The target is a PaaI family thioesterase from Burkholderia, with the sequence: MGDQTVARFTPEAQYSGGVPDHVYGGMIASLLDCHGAASAAAFAYQSEGREIGEGPQPIRFVTASLKVDFKQPTPLGVELIVTGRLRSLEGRKAWIDLALTANGVTCAVGEMLAIRLPERSGV

The starting design is a 71-residue minibinder: GPRVIEFEYNPRMRERRLDDGRSLMVLFIAWRPKGSPTPQYKAFVLERDPDGSASVRIREVELEEAEALLR

This is the structural model for those sequences.
Amino acid sequence: MGDQTVARFTPEAQYSGGVPDHVYGGMIASLLDCHGAASAAAFAYQSEGREIGEGPQPIRFVTASLKVDFKQPTPLGVELIVTGRLRSLEGRKAWIDLALTANGVTCAVGEMLAIRLPERSGV
Amino acid sequence: GPRVIEFEYNPRMRERRLDDGRSLMVLFIAWRPKGSPTPQYKAFVLERDPDGSASVRIREVELEEAEALLR
Repeated sequence: MGDQTVARFTPEAQYSGGVPDHVYGGMIASLLDCHGAASAAAFAYQSEGREIGEGPQPIRFVTASLKVDFKQPTPLGVELIVTGRLRSLEGRKAWIDLALTANGVTCAVGEMLAIRLPERSGV
Repeated sequence: GPRVIEFEYNPRMRERRLDDGRSLMVLFIAWRPKGSPTPQYKAFVLERDPDGSASVRIREVELEEAEALLR
């Protein structure tokens, strides 16, 4: 059994950027990028025994790579489920497996390498 | 049992066509771990060249910059 992250939302037509029948692929990529980076941070907090946001400075990741495979058109007006699963967290590297589903159908999958940023100097 | 971290997303997307024909799509995502009283925000700018270019440039921006681009 593994840990995972989950988000749910229903895209309205105005939020799709004008794609008439389907959610725009660029929006899907941006959602997976956001979910992957948020997942990497959440998994890092968890691995350190910290609540998300706990501590003097936030844990921050940036995307080093994101691969998105579009499997099926993503419908408008249907609840989307975005999931993230930790593949590995070693050193500064987090590999995150991502999926976006609608009506039980996998519409897109993603693979992210996220890199942990150093703490910012307060001086 | 397995631990599941739920997020709540409230994405908002606004589009603006620039005078030079490029399209900007500004995506605001408010997100939080479910049950958290305080959301965090991320903003992205997706820029598409005119005339049906397949290339899209994506960058994360600060909320102030994202808001300024929509004025």

The site combines a target strand, a neighbouring helix and the loop around Tyr24. The binder's first strand pairs with target Gln4 and Val6, while its second and third strands present mostly hydrophobic side chains to the stretch from target Tyr24 to Ala38. All structures and binding effects described here come from computation rather than experiment.

## Candidate 1: positions 3, 12 and 33

With Arg3→Asn, Arg12→Glu and Pro33→Ala, predicted binding is about the same as for the starting design, which remains the current lead. Asn3 gives up target Gln4 and Gln46 but touches Met1 and pairs with the Asp3 backbone. Binder position 12 has little contact to lose, and Ala33 meets target Ile52 just as proline does.

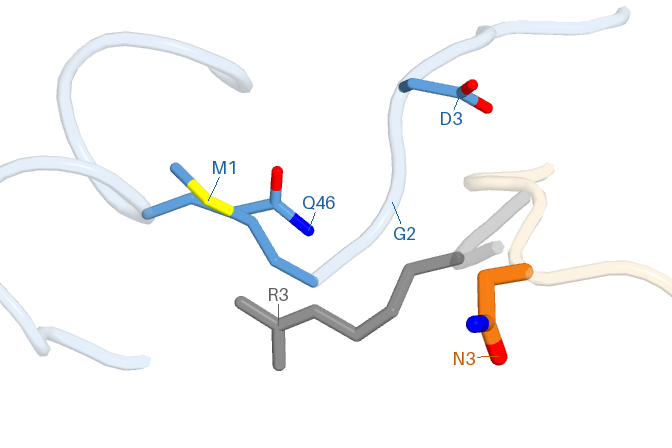
Arg3→Asn beside target Met1, Gly2, Asp3 and Gln46, with the old side chain gray, the new one orange and target residues blue. Each close-up shows one of several predicted models, with close polar atoms joined by dashes; the discussion ignores those that don't recur across predictions.

## Candidate 2: position 7

Phe7→Arg is predicted to bind more weakly and is not kept. The binder's Phe7 lies against target Thr5, His35, Ala38, Ser39 and Ala42. A charged group probably suits this compact, uncharged patch poorly, although the new complex is too uncertain to show how arginine sits.

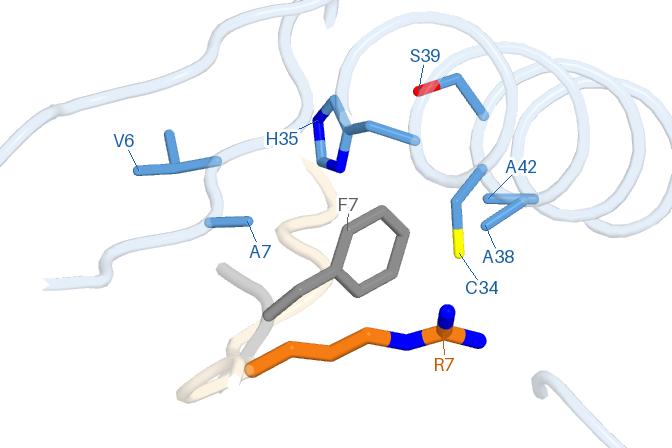
Phe7→Arg among target residues including His35, Ala38, Ser39 and Ala42.

## Candidate 3: positions 48 and 58

Arg48→Ile with Ile58→Glu comes out level in the prediction, leaving the current lead in place. Ile48 loses arginine's hydrogen bond and most of its contact with target Tyr24, while Glu58 gains a hydrogen bond to target Ser30. The changes may offset each other, or both may matter little.

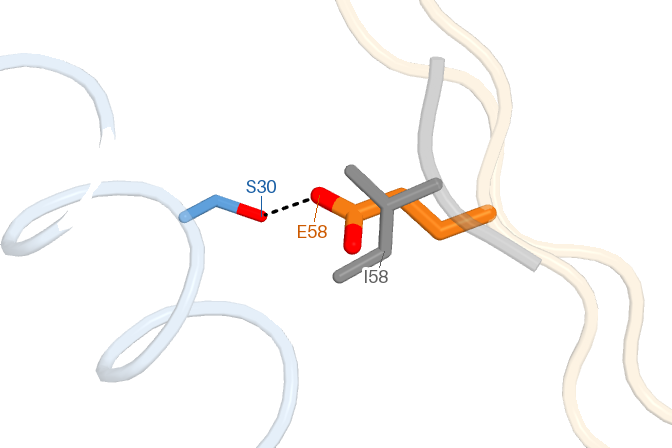
Ile58→Glu next to target Ser30.

## Candidate 4: position 5

Ile5→Thr is predicted to bind more tightly and becomes the current lead. Threonine, which like isoleucine is β-branched and suited to strands, preserves the backbone hydrogen bonds to target Gln4 and Val6. It loses the packing against target Thr5 and Gln46, however, so the contacts do not explain the gain.

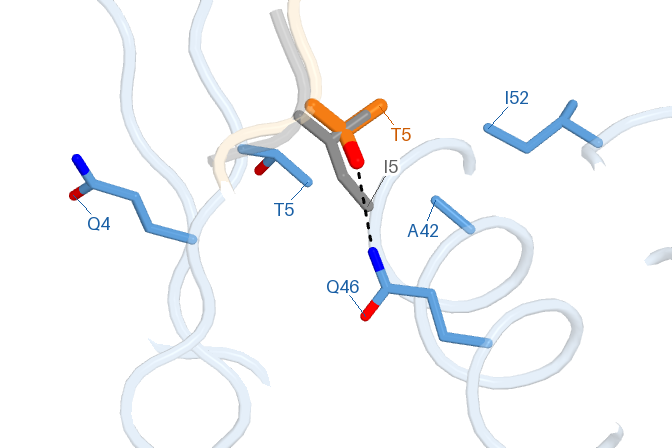
Ile5→Thr near target Gln4, Thr5, Ala42, Gln46 and Ile52.

## Candidate 5: positions 27 and 48

Leu27→Tyr with Arg48→Gln gives a poorer predicted binder and is set aside. In the current lead, these residues rest on target Met27 and Tyr24, respectively. Tyrosine may be too bulky here, but the variant cannot be placed reliably and the two effects cannot be separated.

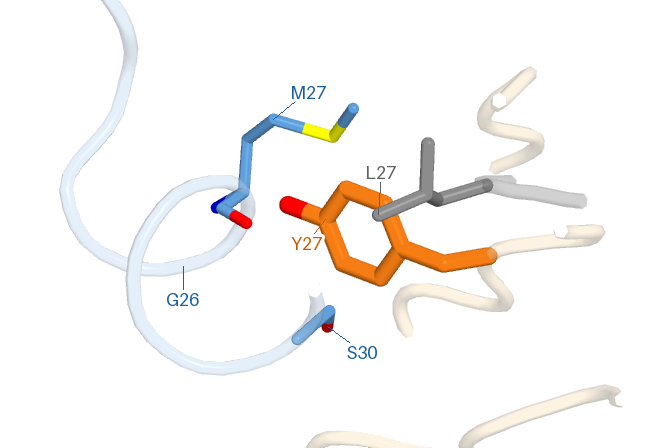
Leu27→Tyr beside target Gly26, Met27 and Ser30.

## Candidate 6: positions 46, 56 and 58

Leu46→Phe, Val56→Ile and Ile58→Pro are together predicted to stabilize the complex greatly, and all are carried forward. Phe46 retains target Tyr24 and Gly26 and also reaches Met27. Pro58 settles on target Ala29 and Ser30, whereas Ile56 leaves Tyr24 and only grazes Gly26. A broad ring covering exposed glycine backbone and a stiffer binder loop are both plausible contributors, though neither is tested alone.

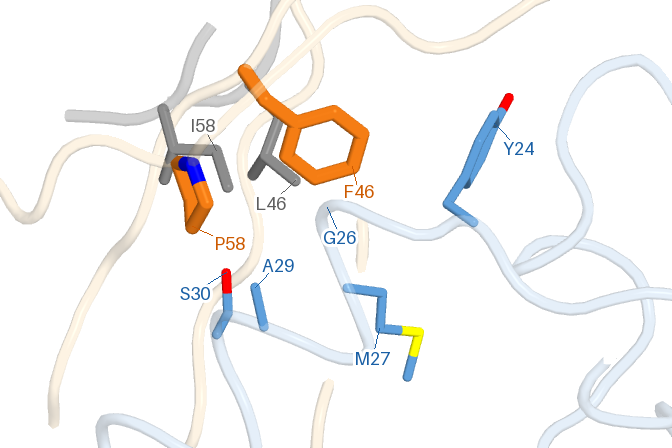
Leu46→Phe and Ile58→Pro with target Tyr24, Gly26, Met27, Ala29 and Ser30.

## Candidate 7: positions 44 and 60

Phe44→His with Glu60→Leu falls far behind in the prediction and is dropped. His44 keeps target Ser30 and hydrogen-bonds to Asp33, but no longer packs against Asp33 or Cys34. Leu60 removes a negative charge near target Asp33 without forming a lasting contact. These apparent polar benefits may not repay the lost hydrophobic cover.

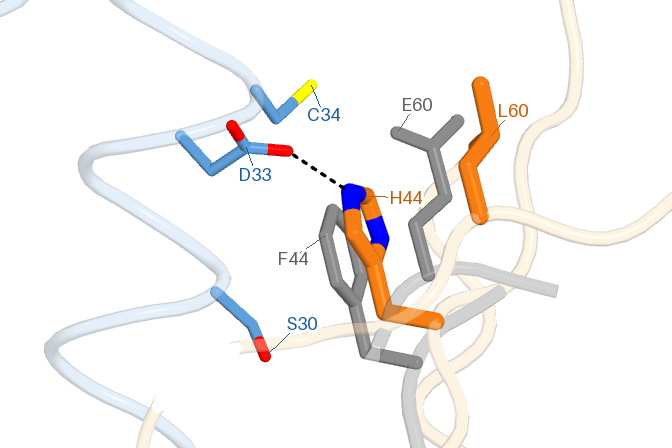
Phe44→His and Glu60→Leu near target Ser30, Asp33 and Cys34.

## Candidate 8: positions 27 and 56

Leu27→Ile with Ile56→Leu is predicted to bind better, making this the current lead. Ile27 extends its contact from target Met27 to Tyr24, Gly26 and Ser30. Leu56 now lies against target Tyr24, Gly25 and Phe70, and binder Pro58 reaches target Leu66. Because these substitutions only move a branch point, the gain probably reflects a closer fit of shape.

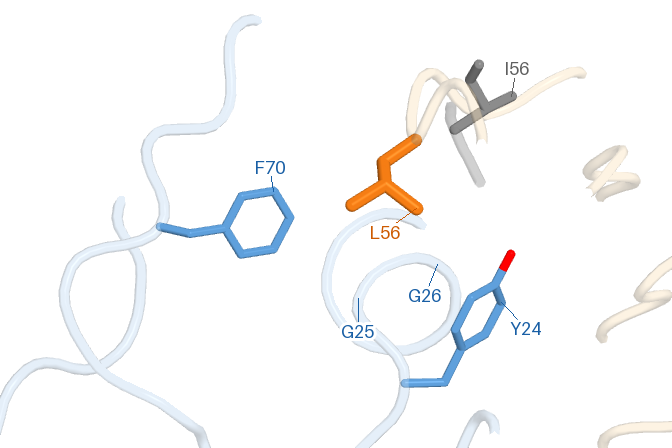
Ile56→Leu with target Tyr24, Gly25, Gly26 and Phe70.

## Candidate 9: positions 2, 27 and 46

Pro2→Glu, Ile27→Val and Phe46→Met are jointly predicted to destabilize the complex, so none is retained. The shorter Val27 no longer reaches target Tyr24 or Gly26, and Glu2 loses target Met1. Met46 keeps phenylalanine's partners but is more flexible. Looser packing around target Tyr24 is one possible cause.

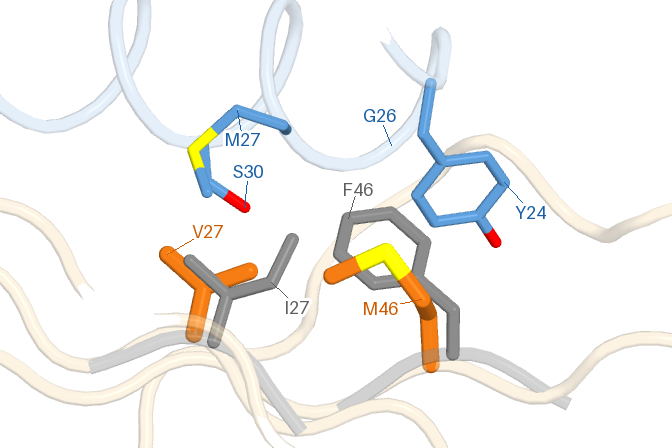
Ile27→Val and Phe46→Met against target Tyr24, Gly26, Met27 and Ser30.

## Candidate 10: positions 6 and 58

The candidate carrying Glu6→Gln and Pro58→Val is predicted to bind much worse, and the current lead stands. Gln6 still touches target Val6, but Val58 loses target Ala29 and Leu66. Binder Leu56 also leaves target Tyr24, Gly25 and Phe70, suggesting that proline helps hold this whole loop in place.

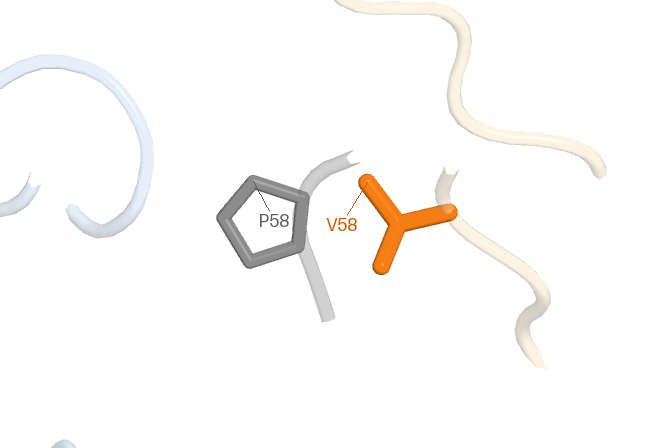
Pro58→Val, with the old binder laid onto the new pose and no target residue near enough to draw.

## Candidate 11: positions 3, 19 and 56

Arg3→Asn, Asp19→Pro and Leu56→Ser yield a far poorer predicted binder, which is discarded. Ser56 abandons target Tyr24, Gly25 and Phe70. Asn3 shifts toward target Met1, much as in candidate 1, and binder position 19 has no stable contact either way. The likeliest cause is therefore that small, polar serine cannot cover the aromatic patch.

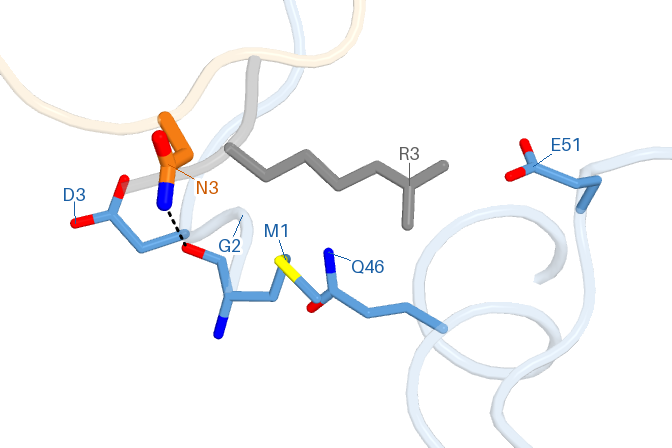
Arg3→Asn near target Met1, Gly2, Asp3, Gln46 and Glu51.

## Candidate 12: positions 3 and 58

Arg3→Ser with Pro58→Ile is predicted to bind far more weakly and is not adopted. Ser3 loses the backbone hydrogen bonds to target Asp3 and Gln4. Ile58 only brushes target Ala29, and binder Leu56 slips off target Gly25. This resembles the loop's response to valine, although weaker strand pairing may also contribute.

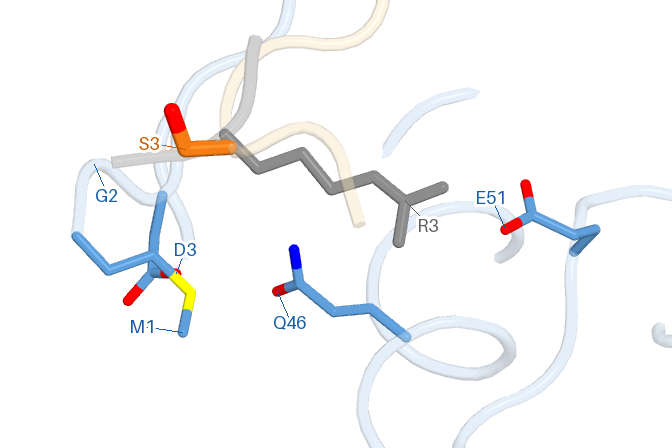
Arg3→Ser near target Met1, Gly2, Asp3, Gln46 and Glu51.

## Candidate 13: positions 27, 31 and 44

Ile27→Asn, Trp31→Ile and Phe44→Thr come out far behind in the prediction, and the current lead is unchanged. Asn27 trades its broad packing for a hydrogen bond to target Ser30. Ile31 keeps target Ala38 but loses Cys34, and Thr44 scarcely reaches target Ser30 and Asp33. Each substitution reduces nonpolar cover of the helix, so the cost may be shared.

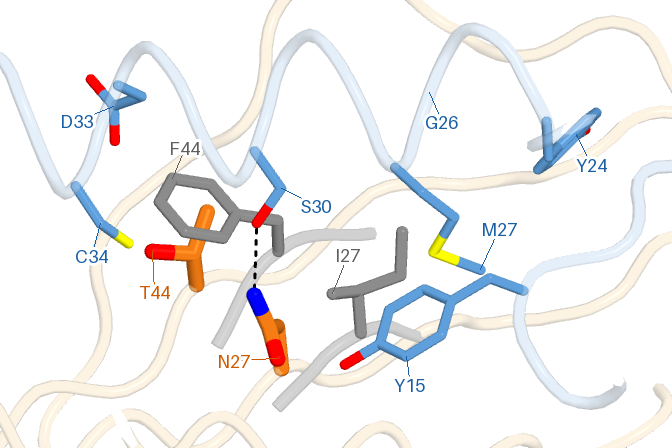
Ile27→Asn and Phe44→Thr with target residues including Tyr24, Met27, Ser30, Asp33 and Cys34.

## Candidate 14: positions 3 and 29

Arg3→Ala with Ile29→Thr is predicted to destabilize the complex substantially and is left behind. Ala3 retains only the backbone pairing with target Gln4. Thr29 keeps target Cys34 but loses Ser30 and Leu31, while binder Ile27 and Leu56 both withdraw from target Tyr24. A smaller, polar residue at position 29 may loosen the surrounding packing, though its effect is not isolated.

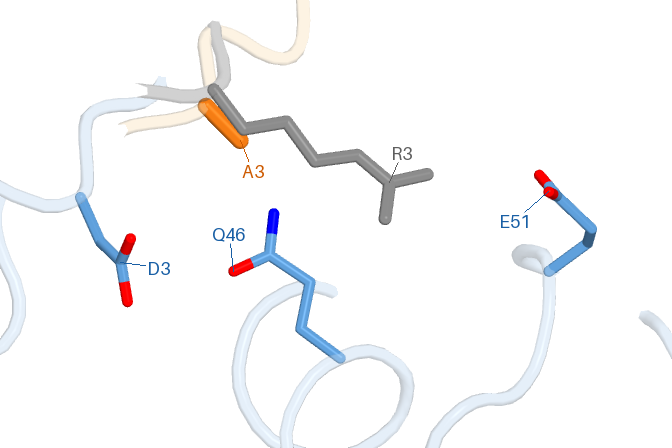
Arg3→Ala near target Asp3, Gln46 and Glu51.

## Candidate 15: position 44

Phe44→Lys alone is predicted to bind much worse and is not carried forward. Lysine still touches target Ser30 and Asp33 and adds a salt bridge to Asp33, yet binder Leu56 loses target Tyr24 and Gly25, and binder Tyr9 loses target Cys34. Consistent with the histidine and threonine variants, the hydrophobic ring appears to support nearby packing in a way that polar side chains do not.

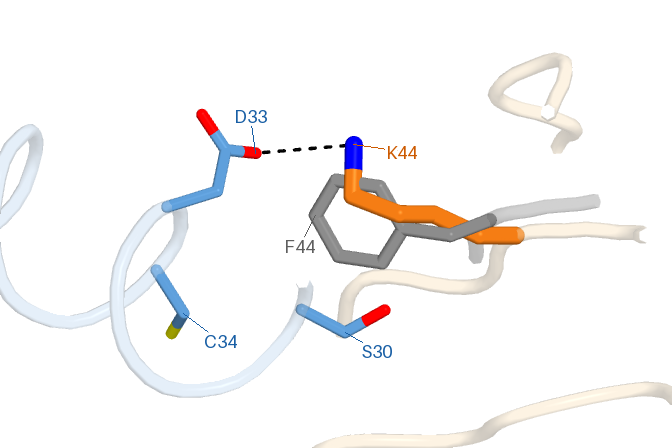
Phe44→Lys against target Ser30, Asp33 and Cys34.

## Candidate 16: positions 7, 42 and 48

Phe7→Glu, Lys42→Phe and Arg48→Gln make a much poorer predicted binder and are not kept. They remove a ring lying on target Thr5 and Ala38, a lysine grazing target Cys34 and Ala37, and an arginine that touches target Tyr24 and hydrogen-bonds to the Gly17 backbone. No dependable arrangement emerges, so the cause is uncertain, though charge at binder position 7 is again a suspect.

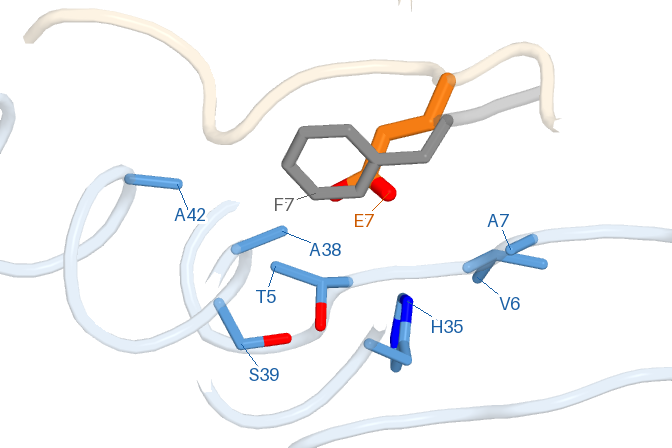
Phe7→Glu among target residues including Thr5, His35, Ala38 and Ala42.

## The resulting design

Candidate 8 is the best design overall, with a confidently modelled interface and far tighter predicted binding than the start. It carries Ile5→Thr, Leu27→Ile, Leu46→Phe, Val56→Leu and Ile58→Pro.

Its sequence is: GPRVTEFEYNPRMRERRLDDGRSLMVIFIAWRPKGSPTPQYKAFVFERDPDGSASLRPREVELEEAEALLR

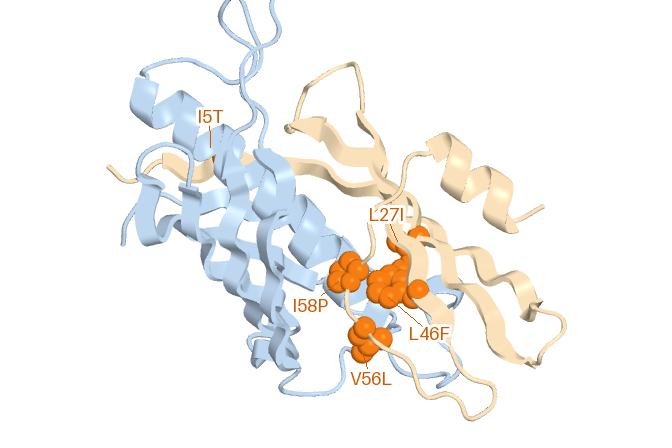
The final complex, with the target pale blue, the binder pale orange and side chains that differ from the start as orange spheres.

The predictions favor a binder that pairs a strand with target Gln4 and Val6 and covers the adjoining surface with well-fitted hydrophobic side chains. Along that strand, they prefer threonine to isoleucine at position 5, where it hydrogen-bonds to target Gln46 in the final model, and phenylalanine to a charged residue at position 7. Binder Tyr9, never varied, hydrogen-bonds to target His35.

Over the helix, the clearest preference is for the binder's Phe44, with Ile29 and Trp31 supported only by combined substitutions. Around target Tyr24 and Gly26, the favored set is Ile27, Phe46 and Leu56, with Pro58 apparently bracing the binder loop against target Ala29 and Leu66. The predictions argue against shortening these side chains, replacing that proline, or trading their packing for polar contacts with target Ser30 or Asp33.